# Designing a minibinder for DarP

The target is the dual-action ribosomal maturation protein DarP, from Alteromonadales.

Target sequence: MNDEWQNEVDPDEEIIYISKSELKRDAIMHLELGEKLINLSPANLEKIPMDAELSEAVHLAVKIRNKHGAFKRQVNYVGKLLRSRELEPINIAIAKVENQHLIANQYFHKLENLRDQVIEQGDDAINQLLAEYPDLERPKLRQLVRQAKKEASLNKPPKSARQIFQYLKENIPAED

Starting minibinder: HLSLDEIERELYQAVFNNAIYELYDEFEEYFGDLSDEEVDERFNQFVKELEESSEYIYENYSLSEFRKIYIKFFEKFLSQ

Backbone model:
């Protein structure tokens, strides 16, 4: 049947198919950009260059998030508004926020790895950590590690592992 | 400049918002016979219960665990 379909392909059908595919990809791109805008904190949203119409639509979406059907329709509407705007200034502003988040995520991942190392390796990892960050408190880390292991063995929420992470975040600087 | 604590909170809020957005699709499909308003009312009760637990979740879990925890709350809510 592919041979019959190809032999009978209308050039207008081929043009329409390509155009529909481009419109679908374009709609998805703008929807995804709208979702990024709506997920920004108020402080970061203030940094985005938006005209009054777009800004009002984004803020309405944020306000009605708990009306989930209406929220999804409003997200789509924001995507439609973006199709008629210059996106580069918006993309540049969002990229600055995303870069800050990326750097912070790398730091948080480092802390999670350190947390996991001290829980897994105990005193050996704690000693290595104190050699680099001597202001950390060995007795506190040892107590939290014991509690974290107990919580894991009892299949309890990892409260103490979370506390190790928070302690490291408070005492280990984000940059070298 | 946001502090690291503020950025962490922004990331947690983003995970929450994304999870709620995705779970609504599952919830709506599960209750396909209800009106949009009835689906929203029931789902908002779940969101409210999850929001009431947000500080507990923040104090007891890491960012990488949040989505899994939200799914557990969702499953418990559906079983009621």
């Amino acid at each position: 049947m592919n041979d019959e379909w190809q032999n009978e392909v209308d050039p207008d059908e081929e043009i329409i198919y390509i155009s529909k595919s481009e419109l679908k990809r374009d709609a998805i791109m703008h929807l995804e950009l709208g979702e990024k805008l709506i997920n920004l904190s108020p402080a970061n949203l203030e940094k985005i260059p938006m005209d009054a119409e777009l800004s009002e639509a984004v803020h309405l979406a944020v306000k009605i998030r708990n009306k989930h059907g209406a929220f999804k329709r409003q997200v789509n509407y924001v995507g439609k508004l973006l199709r008629s705007r210059e996106l580069e200034p918006i993309n540049i502003a969002i990229a600055k926020v995303e870069n800050q988040h990326l750097i912070a995520n790398q730091y948080f991942h480092k802390l999670e790895n350190l947390r996991d190392q001290v829980i897994e390796q105990g005193d050996d990892a704690i000693n290595q950590l104190l050699a680099e960050y001597p202001d950390l408190e060995r007795p506190k880390l040892r107590q939290l590690v014991r509690q974290a292991k107990k919580e894991a063995s009892l299949n309890k929420p990892p409260k103490s592992a979370r506390q190790i992470f928070q302690y490291l975040k408070e005492n280990i600087p984000a940059e070298d | 400049h946001l502090s690291l604590d503020e950025i962490e909170r922004e990331l947690y809020q983003a995970v929450f918002n994304n999870a709620i957005y995705e779970l609504y699709d599952e919830f709506e499909e599960y209750f396909g016979d209800l009106s949009d308003e009835e689906v929203d009312e029931r789902f908002n009760q779940f969101v409210k219960e999850l929001e009431e637990s947000s500080e507990y979740i923040y104090e007891n879990y890491s960012l990488s665990e949040f989505r899994k925890i939200y799914i557990k709350f969702f499953e418990k809510f559906l079983s009621q």

Every structure and outcome here is computed, with designs judged by a model's score for the predicted interface and nothing measured at the bench.

## Polar side chains on helices 1 and 2

What does E8R do in the binder's first helix? It is predicted to destabilize the complex. The original glutamate rests against target F108 and forms salt bridges with target R162 and K169. With arginine, the model cannot place the binder reliably, so there are no new contacts to read. A positive charge facing two positive side chains is a likely cause, and the starting sequence remains the working design.

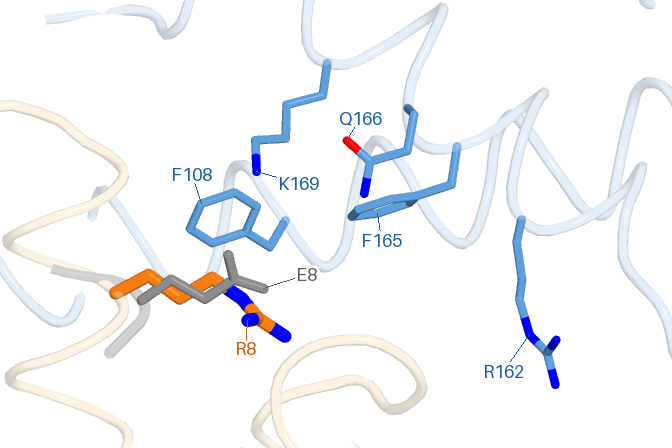
E8R near target F108, R162 and K169, with the old side chain in gray, the new one in orange and target residues in blue. These views use one predicted model apiece and draw its polar contacts as dashes; the text goes by what most predictions agree on, which may be fewer bonds.

How does D36Q, in helix 2, compare? It ranks about the same and is not kept. Binder D36 forms a salt bridge with target R73, while the neutral glutamine finds no lasting partner. Elsewhere, binder L4 picks up a contact with target A174. The salt bridge appears dispensable, as exposed ion pairs often are.

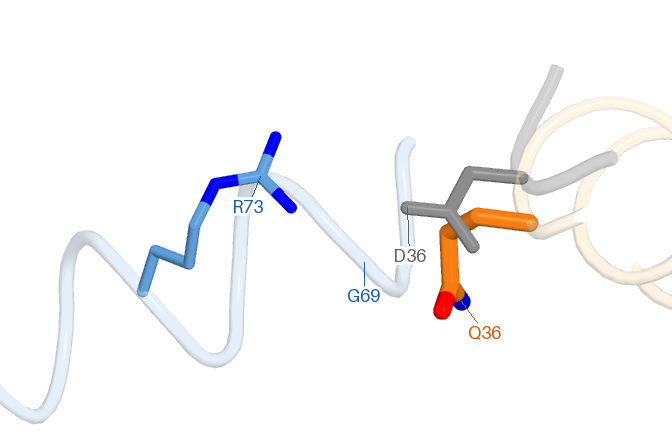
D36Q with target G69 and R73.

What about N44E, farther along the binder's helix 2? This design ranks higher. The asparagine hydrogen-bonds to target H68 and the backbone of target N66. Glutamate trades those bonds for packing against N66 and a salt bridge with target K67, and binder V47 also settles against N66. A longer, negative side chain seems to suit this lysine-bearing loop, and N44E enters the working design.

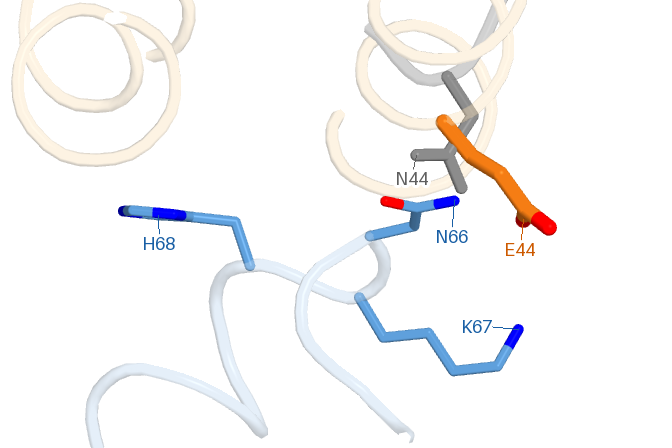
Binder N44E with target N66, K67 and H68.

Does D40E, one turn away, make a difference? It is predicted to stabilize the complex. In the working design, binder D40 only grazes the target from N66 to G69. Glutamate lies against target K67 and H68 and hydrogen-bonds to the backbone of H68 and G69, while binder N17 gains a hydrogen bond to target R65. The charge is unchanged, so the benefit plausibly comes from the reach of an extra methylene group. D40E is carried forward alongside N44E.

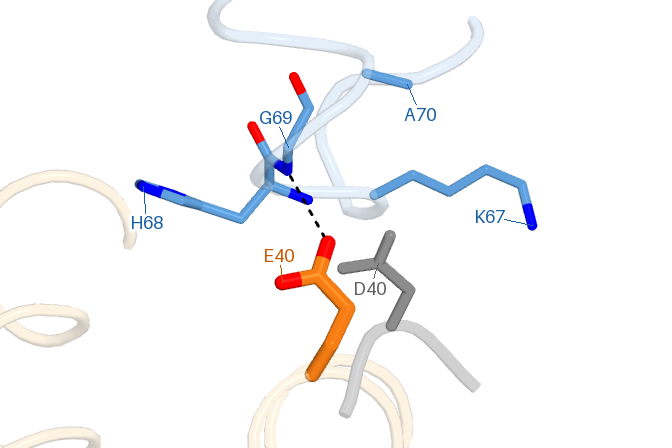
D40E with target K67, H68, G69 and A70.

## The start of helix 1 and the binder's loop

What happens with L4P, near the binder's N-terminus? Predicted affinity is much lower, and leucine stays. Binder L4 packs against target Y107, whereas proline touches target K169 instead. New contacts from binder Y21 to target E35 and binder D25 to target K72 do not compensate. Proline's compact ring probably cannot cover the tyrosine as leucine does, and it may also alter the start of the helix.

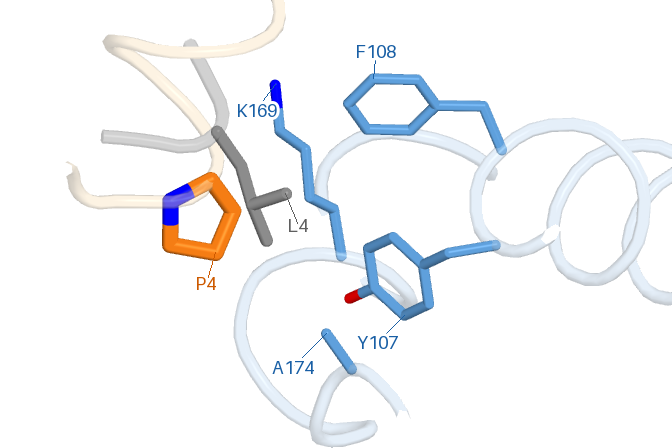
L4P with target Y107, F108, K169 and A174.

How does the binder fare with E8Y? It is far inferior by the score and is set aside. Tyrosine lies against target A104, N105 and F108 but gives up the salt bridges to target R162 and K169. Other contacts shift too, including the loss of hydrogen bonds from binder Y12 to target R162 and binder N17 to target R65. Aromatic packing seems a poor substitute for an acid between these basic residues.

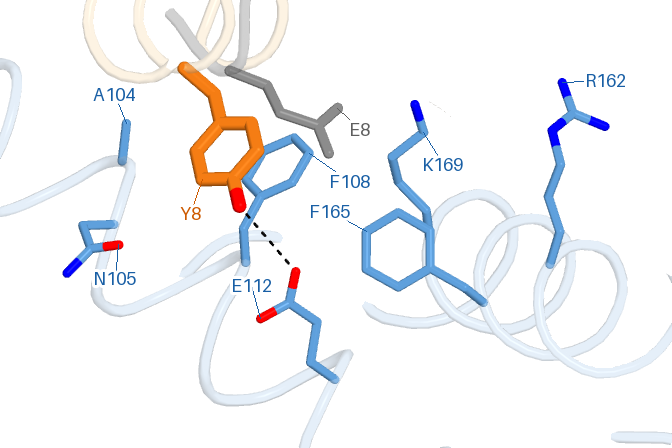
E8Y with target A104, N105, F108, R162 and K169 among the residues drawn.

What is the effect of S62H, in the loop after the binder's helix 2? It is predicted to be severely damaging, so the working design is unchanged. The serine makes only glancing contact with target E112, R115 and R162. Histidine leaves the model without a trustworthy arrangement of the complex. Its ring may fit this site poorly, though no contacts are available to confirm that.

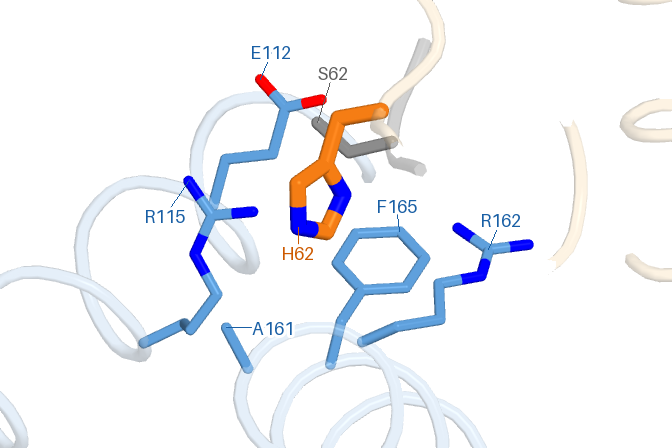
S62H with target E112, R115, A161, R162 and F165.

Where does L4Q land? It ranks far lower and is dropped. Glutamine keeps leucine's contact with target Y107 and adds one with target K169, while binder Y12 loses its hydrogen bond to target R162. The local contacts alone do not explain so large a fall. Taken with the proline result, it suggests that binder position 4 needs leucine's hydrophobic bulk, and that merely touching Y107 is not enough.

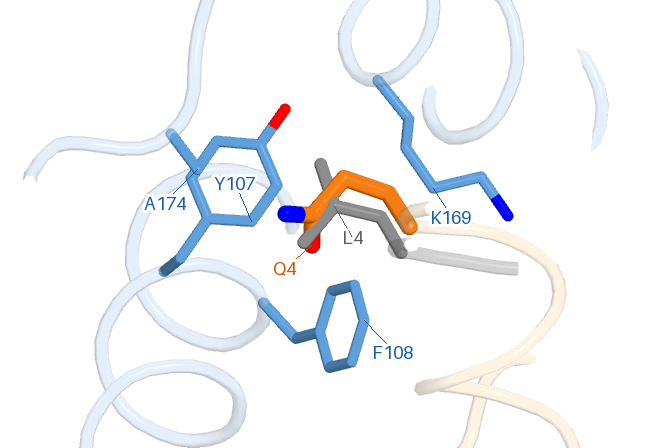
L4Q with target Y107, F108, K169 and A174.

And what does S62T do in the loop? This replacement is predicted to be advantageous. Where serine hardly engages the target, threonine hydrogen-bonds to target E112 and R115 and packs against E112 and F165. Nearby, binder Y56 meets target P157 and binder Y58 gains a hydrogen bond to target R162. Threonine keeps the hydroxyl and adds a methyl group, which may both fill a small space and hold the hydroxyl in position. S62T joins the working design.

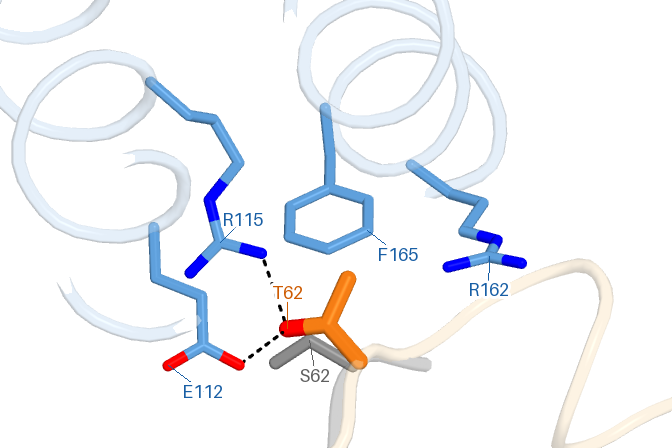
S62T with target E112, R115, R162 and F165.

## Along the binder's helices

What comes of F43Y+E65D, which changes helices 2 and 3 together? The pair is superior by the score, and both replacements are kept. Binder F43 packs against target H68, and tyrosine extends that contact to target N66. Binder E65 forms a salt bridge with target R115, but the shorter aspartate has no stable partner. Binder E8 also gains packing against target F165. The broader aromatic contact could contribute, but neither replacement is tested alone, so the credit cannot be divided.

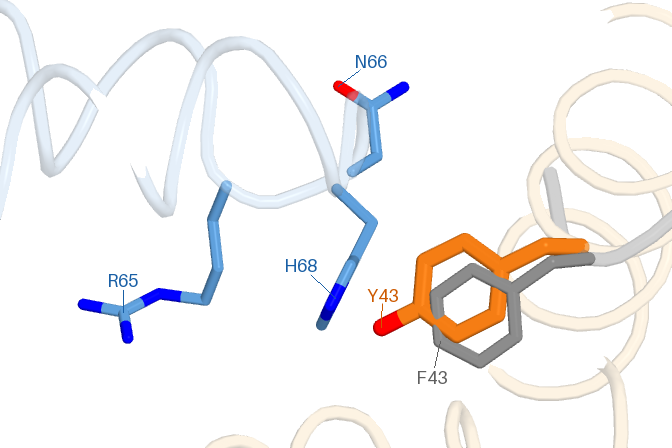
F43Y with target R65, N66 and H68.

Does E51N matter? The design ranks level with the working design, which keeps its glutamate. Neither side chain at this helix 2 position holds a consistent contact with the target, which probably explains why removing the charge has so little effect.

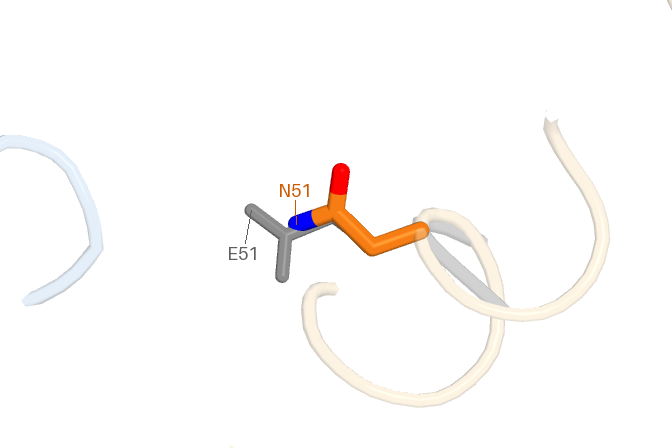
E51N, with no target residue close enough to be drawn.

What about N60T, at the end of the binder's helix 2? It is predicted to be tolerated, with no clear gain, and is not adopted. Asparagine rests on target P157, and threonine touches both P157 and P158. Meanwhile the side chain of binder Y58 loses its hydrogen bond and packing with target R162. The gain and loss may offset each other.

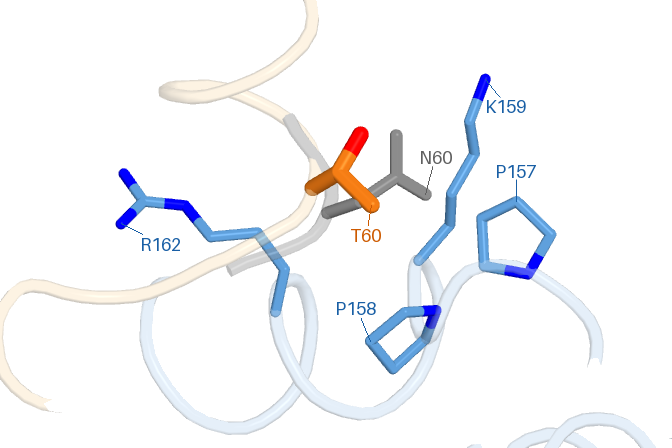
N60T with target P157, P158, K159 and R162.

How does A14I perform in helix 1? Predicted affinity is essentially unchanged, so alanine stays. Binder A14 has no persistent target contact, and even the larger isoleucine only brushes target N39 and H101. Binder N17 gains a hydrogen bond to N39. The added hydrophobic bulk seems to find little to pack into beside these polar residues.

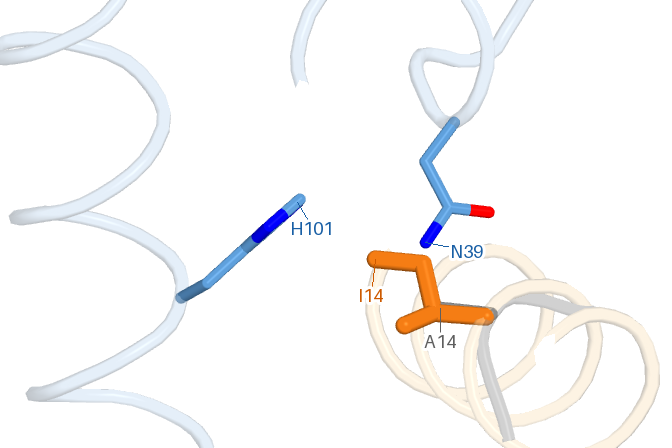
A14I with target N39 and H101.

## Around target F108 and F165

What does T62H do to the current working design? It ranks lower, and threonine is retained. Binder T62 hydrogen-bonds to target E112 and R115 and packs against E112, R162 and F165. Histidine keeps the bond to R115 but packs against target R115, P158 and A161 instead, losing E112 and F165. The contact from binder Y56 to target P157 and the hydrogen bond from binder Y58 to target R162 also go. Histidine has now fared worse than both serine and threonine, suggesting that this site prefers a small hydroxyl side chain.

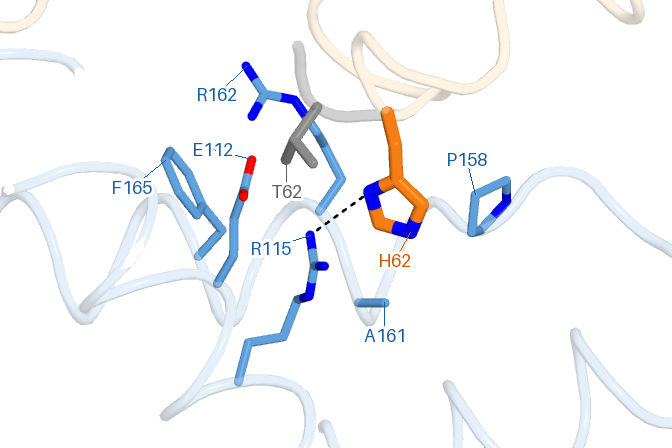
T62H with target E112, R115, P158, A161, R162 and F165.

What is the result of L11S in helix 1? It is predicted to destabilize the complex greatly and is discarded. Binder L11 nestles against target H101, N105 and F108, while serine offers only a hydrogen bond to N105. Binder I7 and E10 add packing at H101, but binder L63 loses its hold on F108. A small polar side chain probably leaves uncovered the surface that leucine buries.

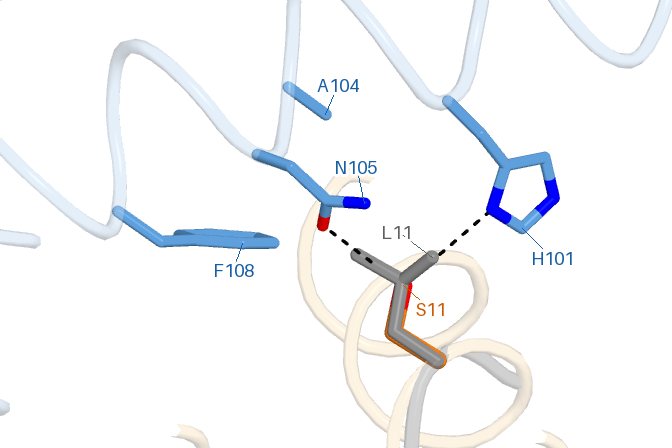
L11S with target H101, A104, N105 and F108.

How does E8D compare with the working design? Its predicted affinity is far lower, so glutamate remains. Aspartate preserves the salt bridges with target R162 and K169 and the contact with target F108, but no longer reaches target F165. Elsewhere, binder L63 leaves F108 and binder E44 loses its salt bridge with target K67. Since arginine, tyrosine and aspartate all rank below glutamate, binder position 8 appears to need both the negative charge and the length.

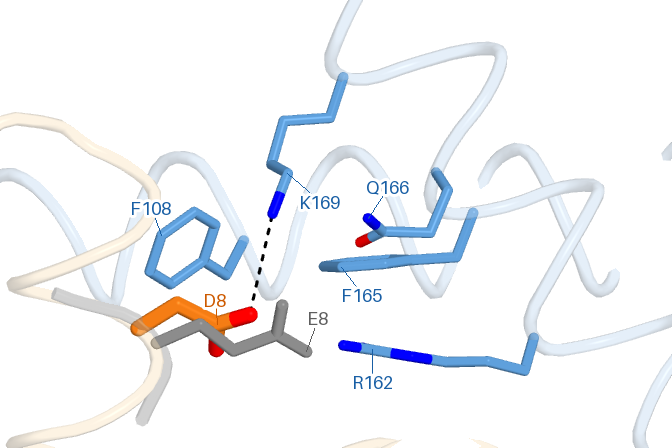
E8D with target F108, R162, F165, Q166 and K169.

## The interface as a whole

The best design overall carries D40E+F43Y+N44E+S62T+E65D. It ranks far higher than the starting minibinder, and its interface is predicted with confidence.

Final sequence: HLSLDEIERELYQAVFNNAIYELYDEFEEYFGDLSDEEVEERYEQFVKELEESSEYIYENYTLSDFRKIYIKFFEKFLSQ

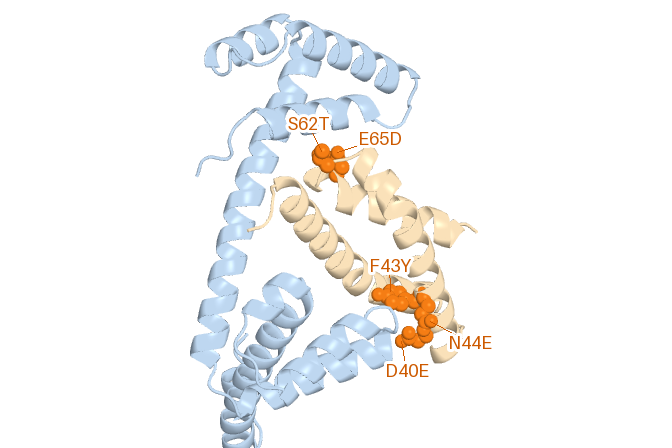
The whole final complex, with the target in pale blue, the binder in pale orange and side chains that differ from the start as orange spheres.

On helix 1, the predictions favor leucine at binder position 4 against target Y107, and at position 11 against target H101, N105 and F108. Between them, position 8 calls for glutamate, which pairs with target R162 and K169 while lying against F108 and F165.

On helix 2, they favor glutamates at binder positions 40 and 44, reaching the backbone of target H68 and G69 and the charge of target K67. Binder Y43 sits against target N66 and H68, though its predicted benefit is known only in combination with E65D. In the loop, threonine at binder position 62 is preferred, bonding to target E112 and R115 and packing against F165.

The replacements tried at binder positions 14, 36, 51 and 60 make little predicted difference. The modelled results argue against proline or glutamine at position 4, serine at 11, histidine at 62, and a basic, aromatic or shortened side chain at 8.